# Interface swaps in a minibinder against a RelE/StbE family toxin

The target is a RelE/StbE family addiction module toxin from Lactobacillales.

Target sequence: MKIRQTPAFKRDLKRYKKKHYDITKVKVAVECIISKDTYKLKTVYKDHSLKGNWQGYRELHIEDDWLLIYKIEKESITLVLTRTGKHDDLFD

Starting binder sequence: GQEEIDEYIRRRTEAIKAAYRAAKGDRALKRELKRSLRATVRLAQEAAEAGGRSVEVEVEEEEEDEEEDDEDVMVELEFKLMLLLLQ

A model of the two together, with the target as the first chain:
């Protein structure tokens, strides 16, 4: 499986590091996705599909208010890290 | 083996990060440490490829480093290393 980071995700990550968020938690969540730990994704990360404008994307909660938005592109077997950050920063 | 290379990369990364924090006000040293971290990323990428890992991290070749804040680049490289060491 390939991992790709969008430009927006890279900007989000830099922003949150400057706010002193522990970006290792993002790495741990990514590890959970790659290992396909479905039980932990559902129970710990509250992973679910997004709808509307975000159709085809998934989100999980790194913390209660800290989200990771991602997509799995099945044709290329690629995990696309799309956005990360607090709900209000991602959704206005 | 691969675990020994990964441990070397982790130790080298932490040493570079510590030196970067200590280099406040020394722009030339910070630039050199940024370059060293990039070299560490390349080493990690090469080691992951040689080890035949089942998960690949896409590494974009970026030559616009001089336009980005050094701190921003260090964060990007650090996270890229985290992803490379997962695999």
């Amino acid at each position: 499986m390939k991992i790709r980071q969008t430009p927006a995700f890279k900007r989000d990550l830099k922003r949150y590091k400057k706010k002193h968020y522990d970006i290792t938690k993002v790495k741990v969540a990514v590890e959970c996705i790659i290992s396909k730990d479905t039980y932990k994704l559902k129970t710990v990360y509250k992973d679910h599909s997004l709808k509307g404008n975000w159709q085809g994307y998934r989100e999980l909660h790194i913390e209660d208010d800290w989200l990771l938005i991602y997509k799995i592109e099945k044709e290329s077997i690629t995990l696309v890290l799309t956005r990360t950050g607090k709900h209000d920063d991602l959704f206005d | 083996g691969q675990e020994e290379i990964d441990e070397y990369i982790r130790r080298r990364t932490e040493a570079i990060k510590a030196a970067y924090r200590a280099a406040k006000g020394d722009r030339a040293l910070k630039r050199e440490l940024k370059r060293s971290l990039r070299a560490t990323v390349r080493l990690a990428q090469e080691a992951a490829e040689a080890g035949g890992r089942s998960v690949e991290v896409e590494v974009e070749e970026e030559e616009e480093d001089e336009e980005e804040d050094d701190e921003d680049v260090m964060v990007e490289l650090e996270f890229k290393l985290m992803l490379l060491l997962l695999q």

All structures and effects on binding described here are computed rather than measured.

## The third helix and its neighbouring loop

The first mutant, E76D, ranks worse than the starting design, which serves as the template until a mutant outranks it. In the binder's third helix, E76 forms salt bridges with target K10 and K14. Aspartate keeps the charge but is one methylene shorter, and it touches K10 without bridging to either lysine. Binder D72 takes over the pairing with target K14, while farther away binder E58 loses its backbone hydrogen bond to target I3. The likely lesson is that the acid at position 76 needs reach as well as charge.

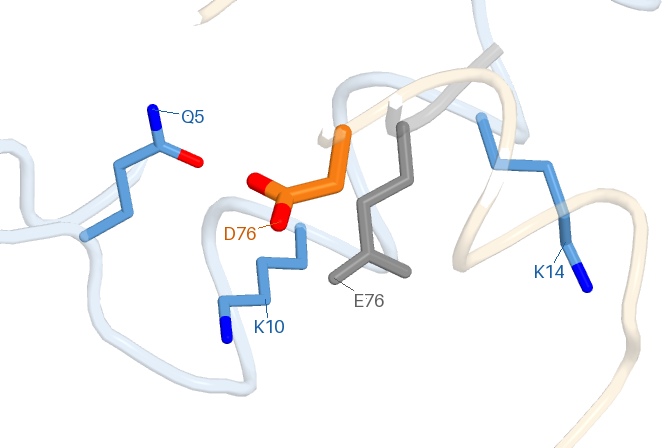
E76D beside target Q5, K10 and K14, with the old side chain in gray, the new one in orange and target residues in blue. The close-ups each come from a single predicted structure, whose polar contacts are dashed; only those that persist from model to model count as bonds in the text.

With F79R/L83F, predicted binding is greatly reduced. Binder F79 lies against target Q5, F9, L13, V26 and K27, and L83, a helical turn later, meets target I3 and Q5. The mutant cannot be placed reliably on the target. Burying a charged arginine in this largely nonpolar patch is probably costly, although the bulkier residue at 83 may also contribute.

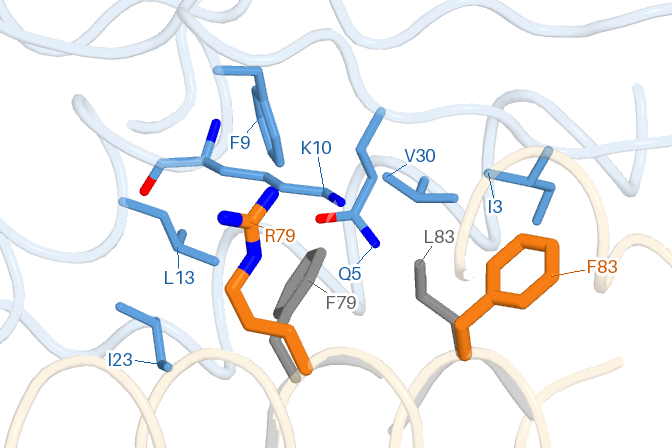
F79R/L83F laid onto the template's pose, with target residues including I3, Q5, F9 and L13.

The single swap E68Y ranks far worse. Binder E68, in the loop before the third helix, only grazes target K14, and the tyrosine finds no lasting partner. Binder E58 also loses its contacts with target I3 and R4. Removing an acid near a lysine-rich surface may matter, but the local contacts do not explain so large a drop.

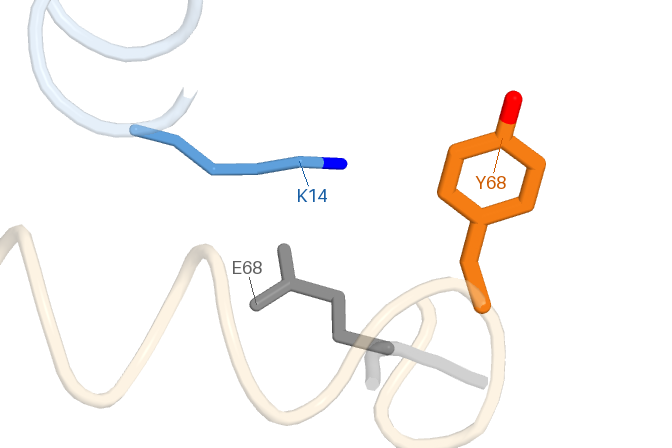
E68Y shown with target K14.

## The paired strand and the helical face

Predicted affinity decreases with V55Q/E78Y. In the binder's first strand, V55 rests against target I3 and I34, whereas glutamine holds no steady contact, and the backbone hydrogen bonds from binder S54 to target M1 and from binder E56 to target I3 disappear. Position 78 merely trades a faint contact with target K17 for one with T24. A loosened strand is the more plausible cause, though the swaps are not separated.

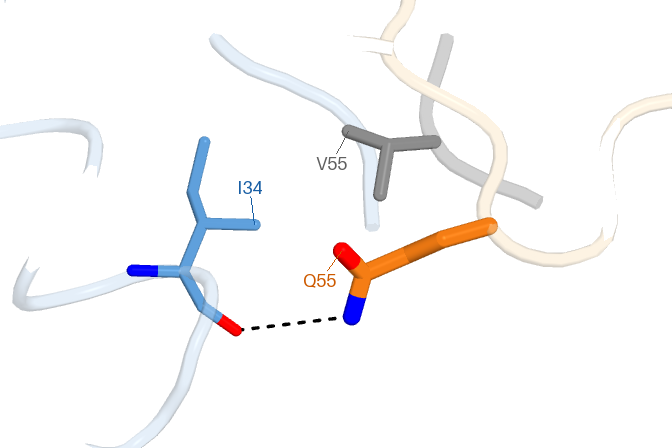
V55Q near target I34, with the old binder laid onto the new pose.

E58R/F79S ranks far below the template. Binder E58 normally bonds to the backbone of target I3 and lies against R4, but this mutant has no trustworthy binding pose. Arginine would bring a like charge toward R4, and serine is too small and polar to cover the patch beneath binder F79. Either could account for the loss.

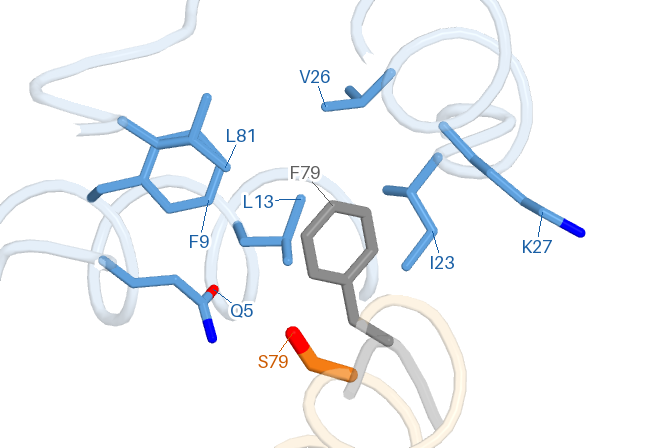
F79S among target residues including F9, L13, V26 and K27.

For S54G/D72E, predicted binding is improved, and this mutant becomes the template. Glycine preserves the backbone hydrogen bond from position 54 to target M1. Early in the third helix, D72 touches target K14 and pairs with K18; the longer E72 gives up that salt bridge and lies along K10, R11 and K14. Target K14 now bridges to binder D69 in place of E76, and binder V75 reaches target L13. A better distribution of acids along this basic helix may be responsible, but the glycine could share the credit.

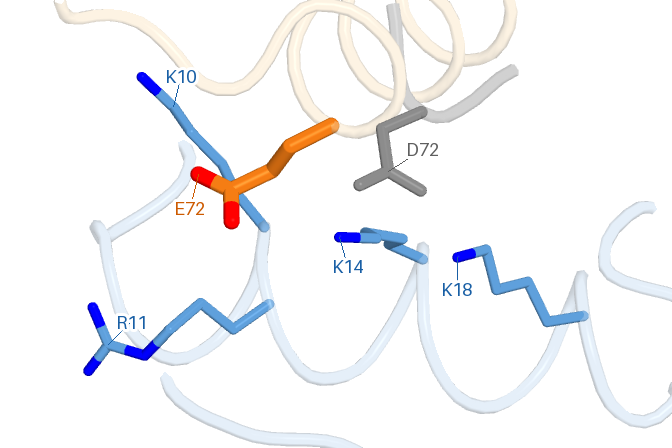
D72E with target K10, R11, K14 and K18.

V55I leaves predicted binding essentially unchanged and is not carried forward. Isoleucine contacts target I3 and I34 just as valine does, although binder E56 slips away from target K2. Both side chains are nonpolar and β-branched, a shape well suited to strands, which probably makes them interchangeable here.

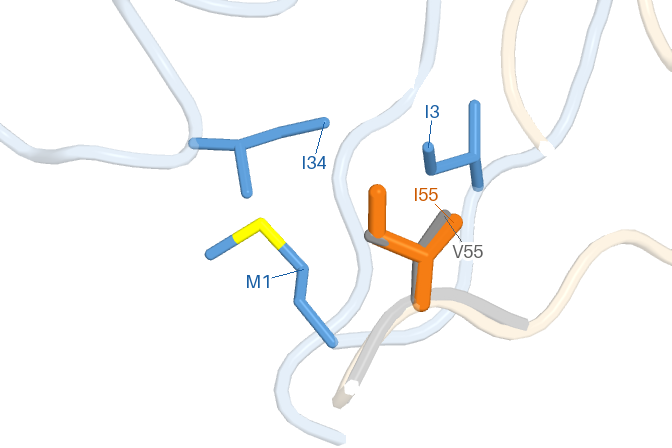
V55I with target M1, I3 and I34.

The E58V mutant ranks worse. In this template, E58 only brushes target I3 and R4. Valine gains a contact with target K2 and a backbone hydrogen bond to I3, while binder E72 loses touch with target K10. The local gains do not explain the result; perhaps a negative charge near target K2 and R4 is worth more than the added contact.

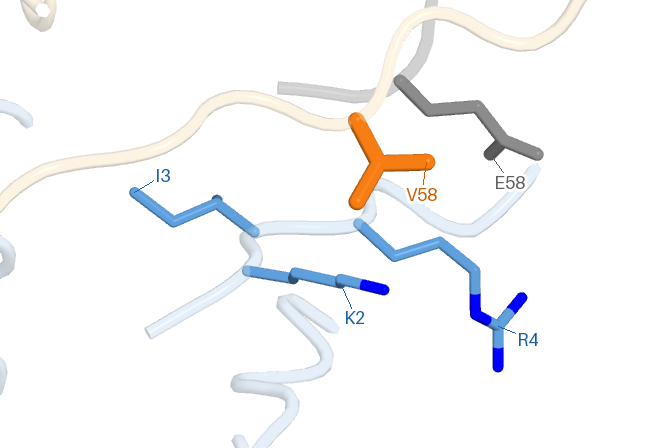
E58V alongside target K2, I3 and R4.

Under E71S/F79I, predicted affinity decreases sharply. In the template, binder E71 leans on target K14, and F79 contacts target F9, L13, V26, K27 and L81. No dependable pose emerges for the mutant. Isoleucine is nonpolar but lacks the flat ring and favors helices only modestly, so hydrophobicity alone may be insufficient at 79. The simultaneous loss of an acid leaves this uncertain.

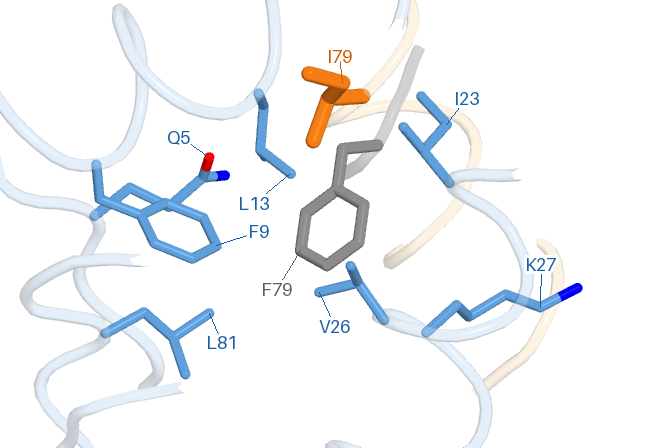
F79I with target residues including F9, L13, V26 and L81.

V55A/E76K ranks far worse, and its position on the target is unresolved. Binder E76 forms a salt bridge with target K10 and a backbone-mediated hydrogen bond with Q5, so lysine would turn an attraction into a repulsion. Alanine, meanwhile, would offer less surface to target I3 and I34. Both effects may be at work.

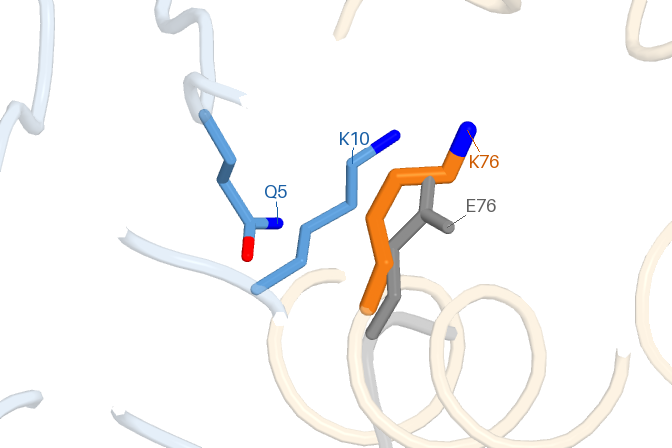
E76K next to target Q5 and K10.

## The flanking loops

Predicted affinity increases with E60S/L86P, and both swaps enter the template. Binder E60, in the loop after the strand, forms a salt bridge with target K10, and L86, near the C terminus, touches target E31. Neither replacement keeps a stable contact, so the contacts do not explain the gain. The swaps may alter the preferred shapes of the loops, and the original contacts at least appear dispensable.

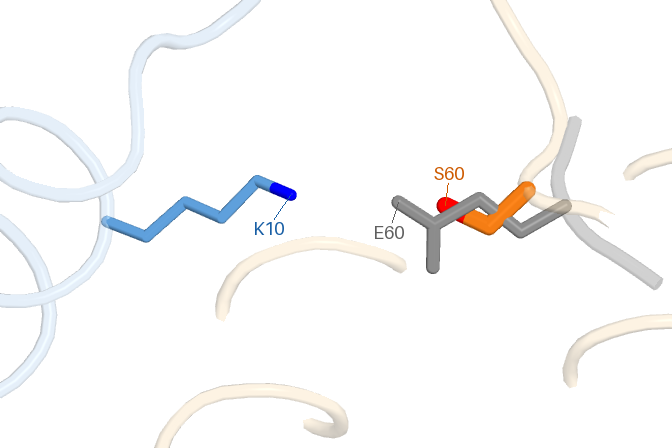
E60S shown with target K10.

## The hydrophobic patch and its rim

E78Q/F79W ranks worse than the new template. Glutamine reduces the salt bridge between binder E78 and target K17 to a glancing contact. Tryptophan keeps the target partners of F79 and adds Q5 and V30, but hydrogen bonds from binder E58 to target I3 and from binder E76 to target Q5 are lost. The larger ring may shift the binder, or the missing salt bridge may outweigh the extra coverage.

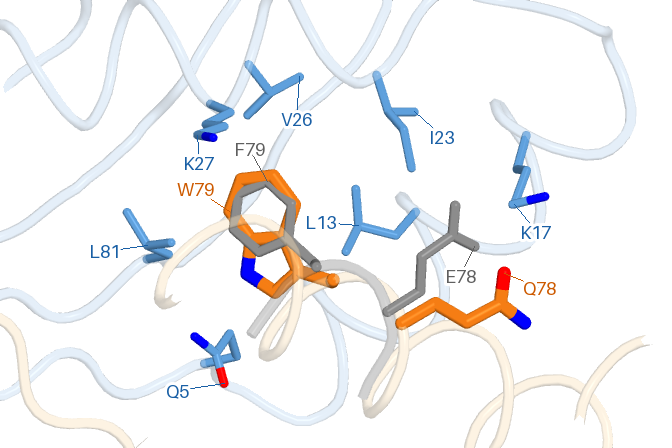
E78Q/F79W with target residues including Q5, L13, K17 and K27.

Predicted binding is reduced by V55L/K80R. Leucine retains target I34 but loses I3, and binder G54 no longer bonds to the backbone of target M1. At position 80, arginine skims target Q5 much as lysine does. The changes thus centre on the strand, consistent with a preference for β-branching at 55, although an effect of the arginine cannot be excluded.

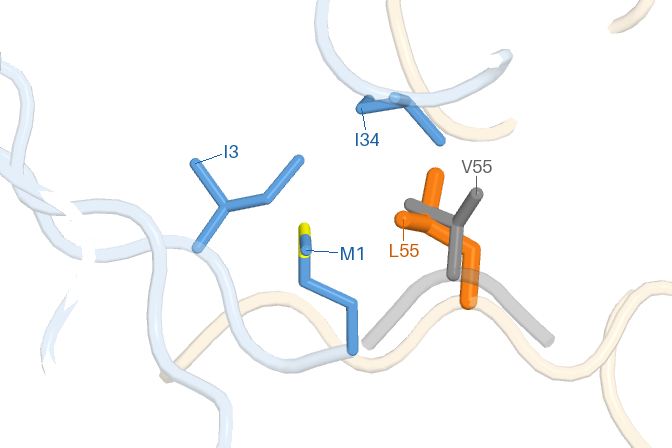
V55L with target M1, I3 and I34.

The E58F/F79Y mutant ranks much worse and yields no credible pose. In the template, binder E58 contacts target R4 and the backbone of I3. Phenylalanine removes the charge there, while tyrosine brings a hydroxyl toward the nonpolar patch around target F9, L13 and V26. Each is a plausible penalty.

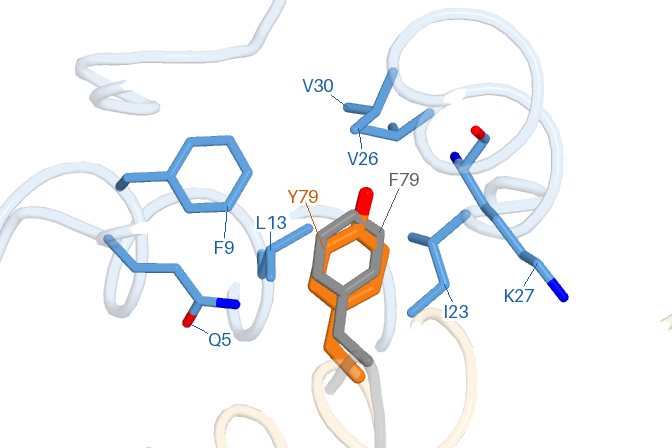
F79Y among target residues including F9, L13, V26 and V30.

With M82L, predicted binding stays about the same, and the template keeps methionine. Both side chains lie against target I23, T24 and K27, and the mutant adds a backbone-mediated hydrogen bond with K27 to no evident benefit. This rim position seems to accept either of these similarly sized nonpolar residues.

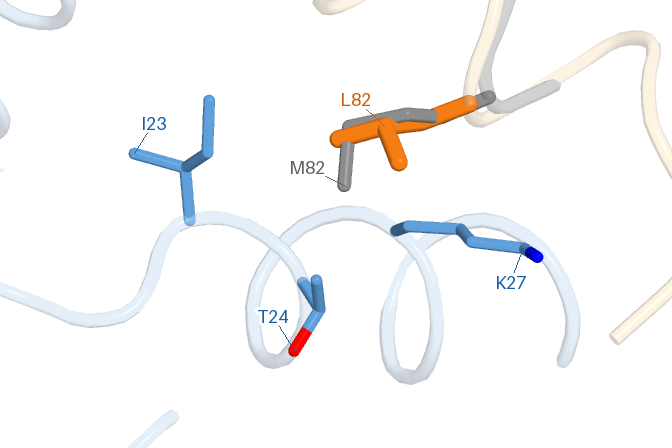
M82L beside target I23, T24 and K27.

F79R/K80L causes a large decrease in predicted affinity, and the bound arrangement is too uncertain to interpret. Binder K80 has only a marginal contact with target Q5, whereas F79 covers the hydrophobic patch. Suspicion therefore falls on the arginine, which this mutant shares with F79R/L83F, though it is never tested alone.

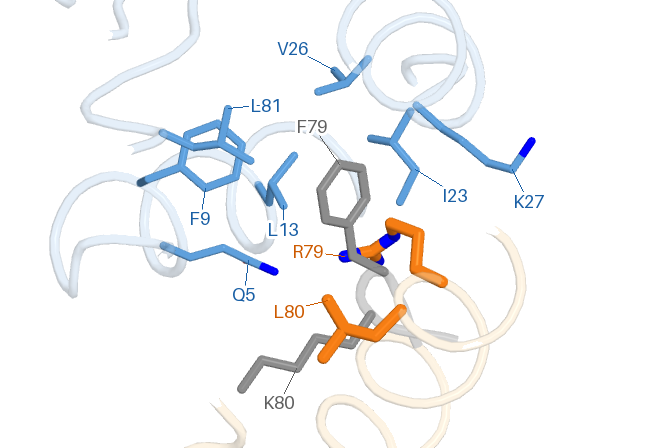
F79R/K80L with target residues including Q5, F9, L13 and V26.

K80A ranks better and is carried into the template. Alanine, like lysine, hardly meets target Q5. Elsewhere, binder V57 gains a contact with target I3, while binder V55 loses target I34 and binder V75 loses target K17. The gain belongs to this swap, but direct contacts do not explain it. Alanine may stabilize the helix, and removing a positive charge may ease the approach to a basic surface.

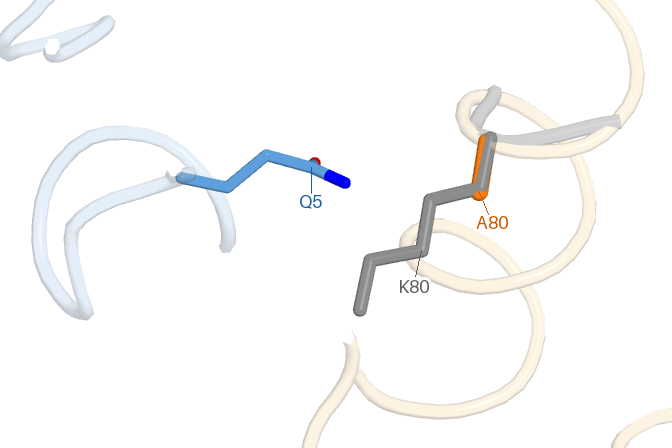
K80A shown with target Q5.

For E78K/F79Y, predicted binding is strongly reduced. The salt bridge from binder E78 to target K17 gives way to two positive charges close together. Tyrosine keeps the contacts with target F9, L13, V26 and K27 and even forms a hydrogen bond to the K27 backbone. Repulsion is a ready explanation, but both mutants carrying Y79 fare badly, so the cost of burying its hydroxyl may contribute.

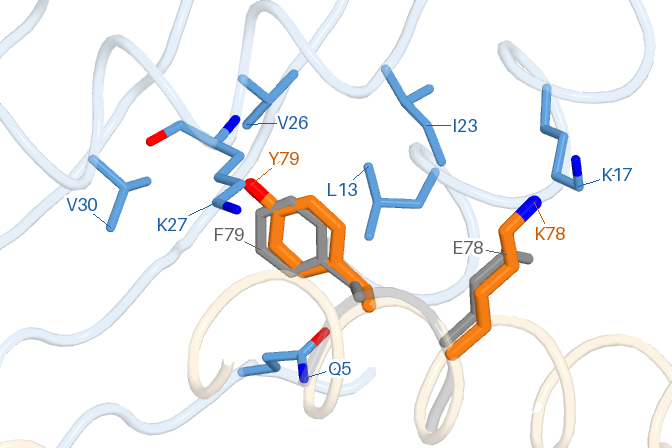
E78K/F79Y with target residues including L13, K17, V26 and K27.

F79H/A80Y ranks far worse. Histidine hydrogen-bonds to target Q5 and still meets F9 and L13, but gives up V26 and K27. Tyrosine at 80 reaches target I3 and Q5 and bonds to the Q5 backbone, while binder V57 loses its contact with I3. The new polar interactions apparently fail to repay the poorer coverage of the patch, the loss of alanine, or both.

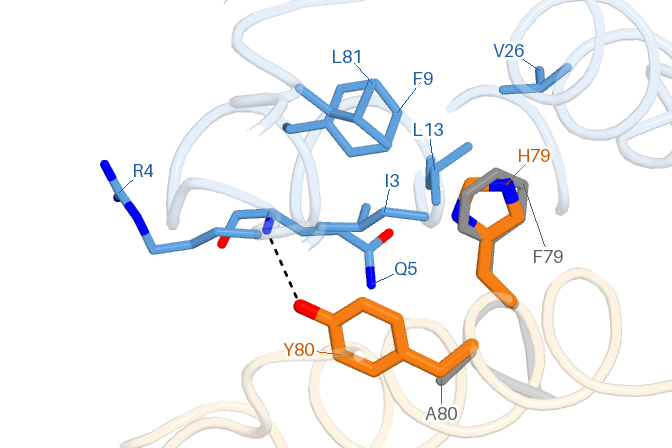
F79H/A80Y with target residues including I3, Q5, F9 and L13.

## The interface as a whole

The best design is the template established by K80A. It carries S54G/E60S/D72E/K80A/L86P, ranks far better than the starting design and has a confidently predicted interface.

Final binder sequence: GQEEIDEYIRRRTEAIKAAYRAAKGDRALKRELKRSLRATVRLAQEAAEAGGRGVEVEVSEEEEDEEEDDEEVMVELEFALMLLLPQ

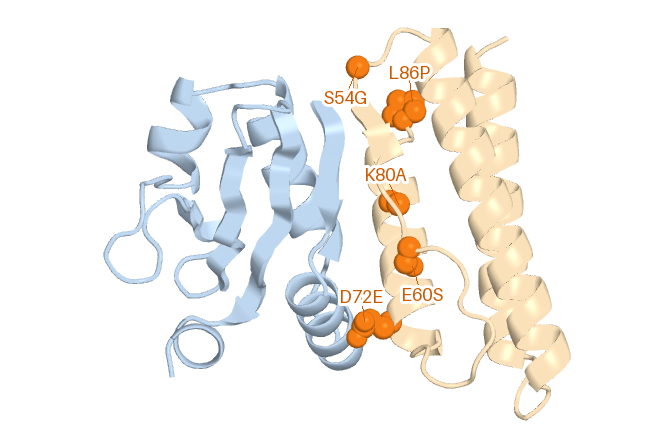
The whole final complex, with the target in pale blue, the binder in pale orange and side chains that differ from the start as orange spheres.

The predictions favor a binder that pairs a strand with the target's N terminus and lays a helix across the adjoining hydrophobic and basic surfaces. Binder G54, E56 and E58 supply backbone hydrogen bonds to target M1 and I3, with V55 and V57 covering I3. Valine or isoleucine is favored at 55, and glutamate at 58, where it forms a salt bridge with target R4 in the final design.

On the helix, the predictions favor phenylalanine at 79, against target F9, L13, V26 and K27, supported by methionine or leucine at 82 and by the retained L83. Every mutant replacing F79 ranks lower, although each carries a second swap. Around this core, acids suit the target's basic residues: binder E76 pairs with target K10, D69 with target K14 and E78 with target K17, while binder E71 and E72 lie along the same surface. Glutamate is preferred to aspartate at 76, E68 is worth keeping despite its slight contact, and alanine is preferred to lysine at 80.

The predicted liabilities are positive charges facing the target's lysines and arginines, a residue at 55 that is polar or lacks β-branching, and changes to the size or polarity of the ring at 79. Added contacts alone are a poor guide, since several mutants gain them and still rank worse.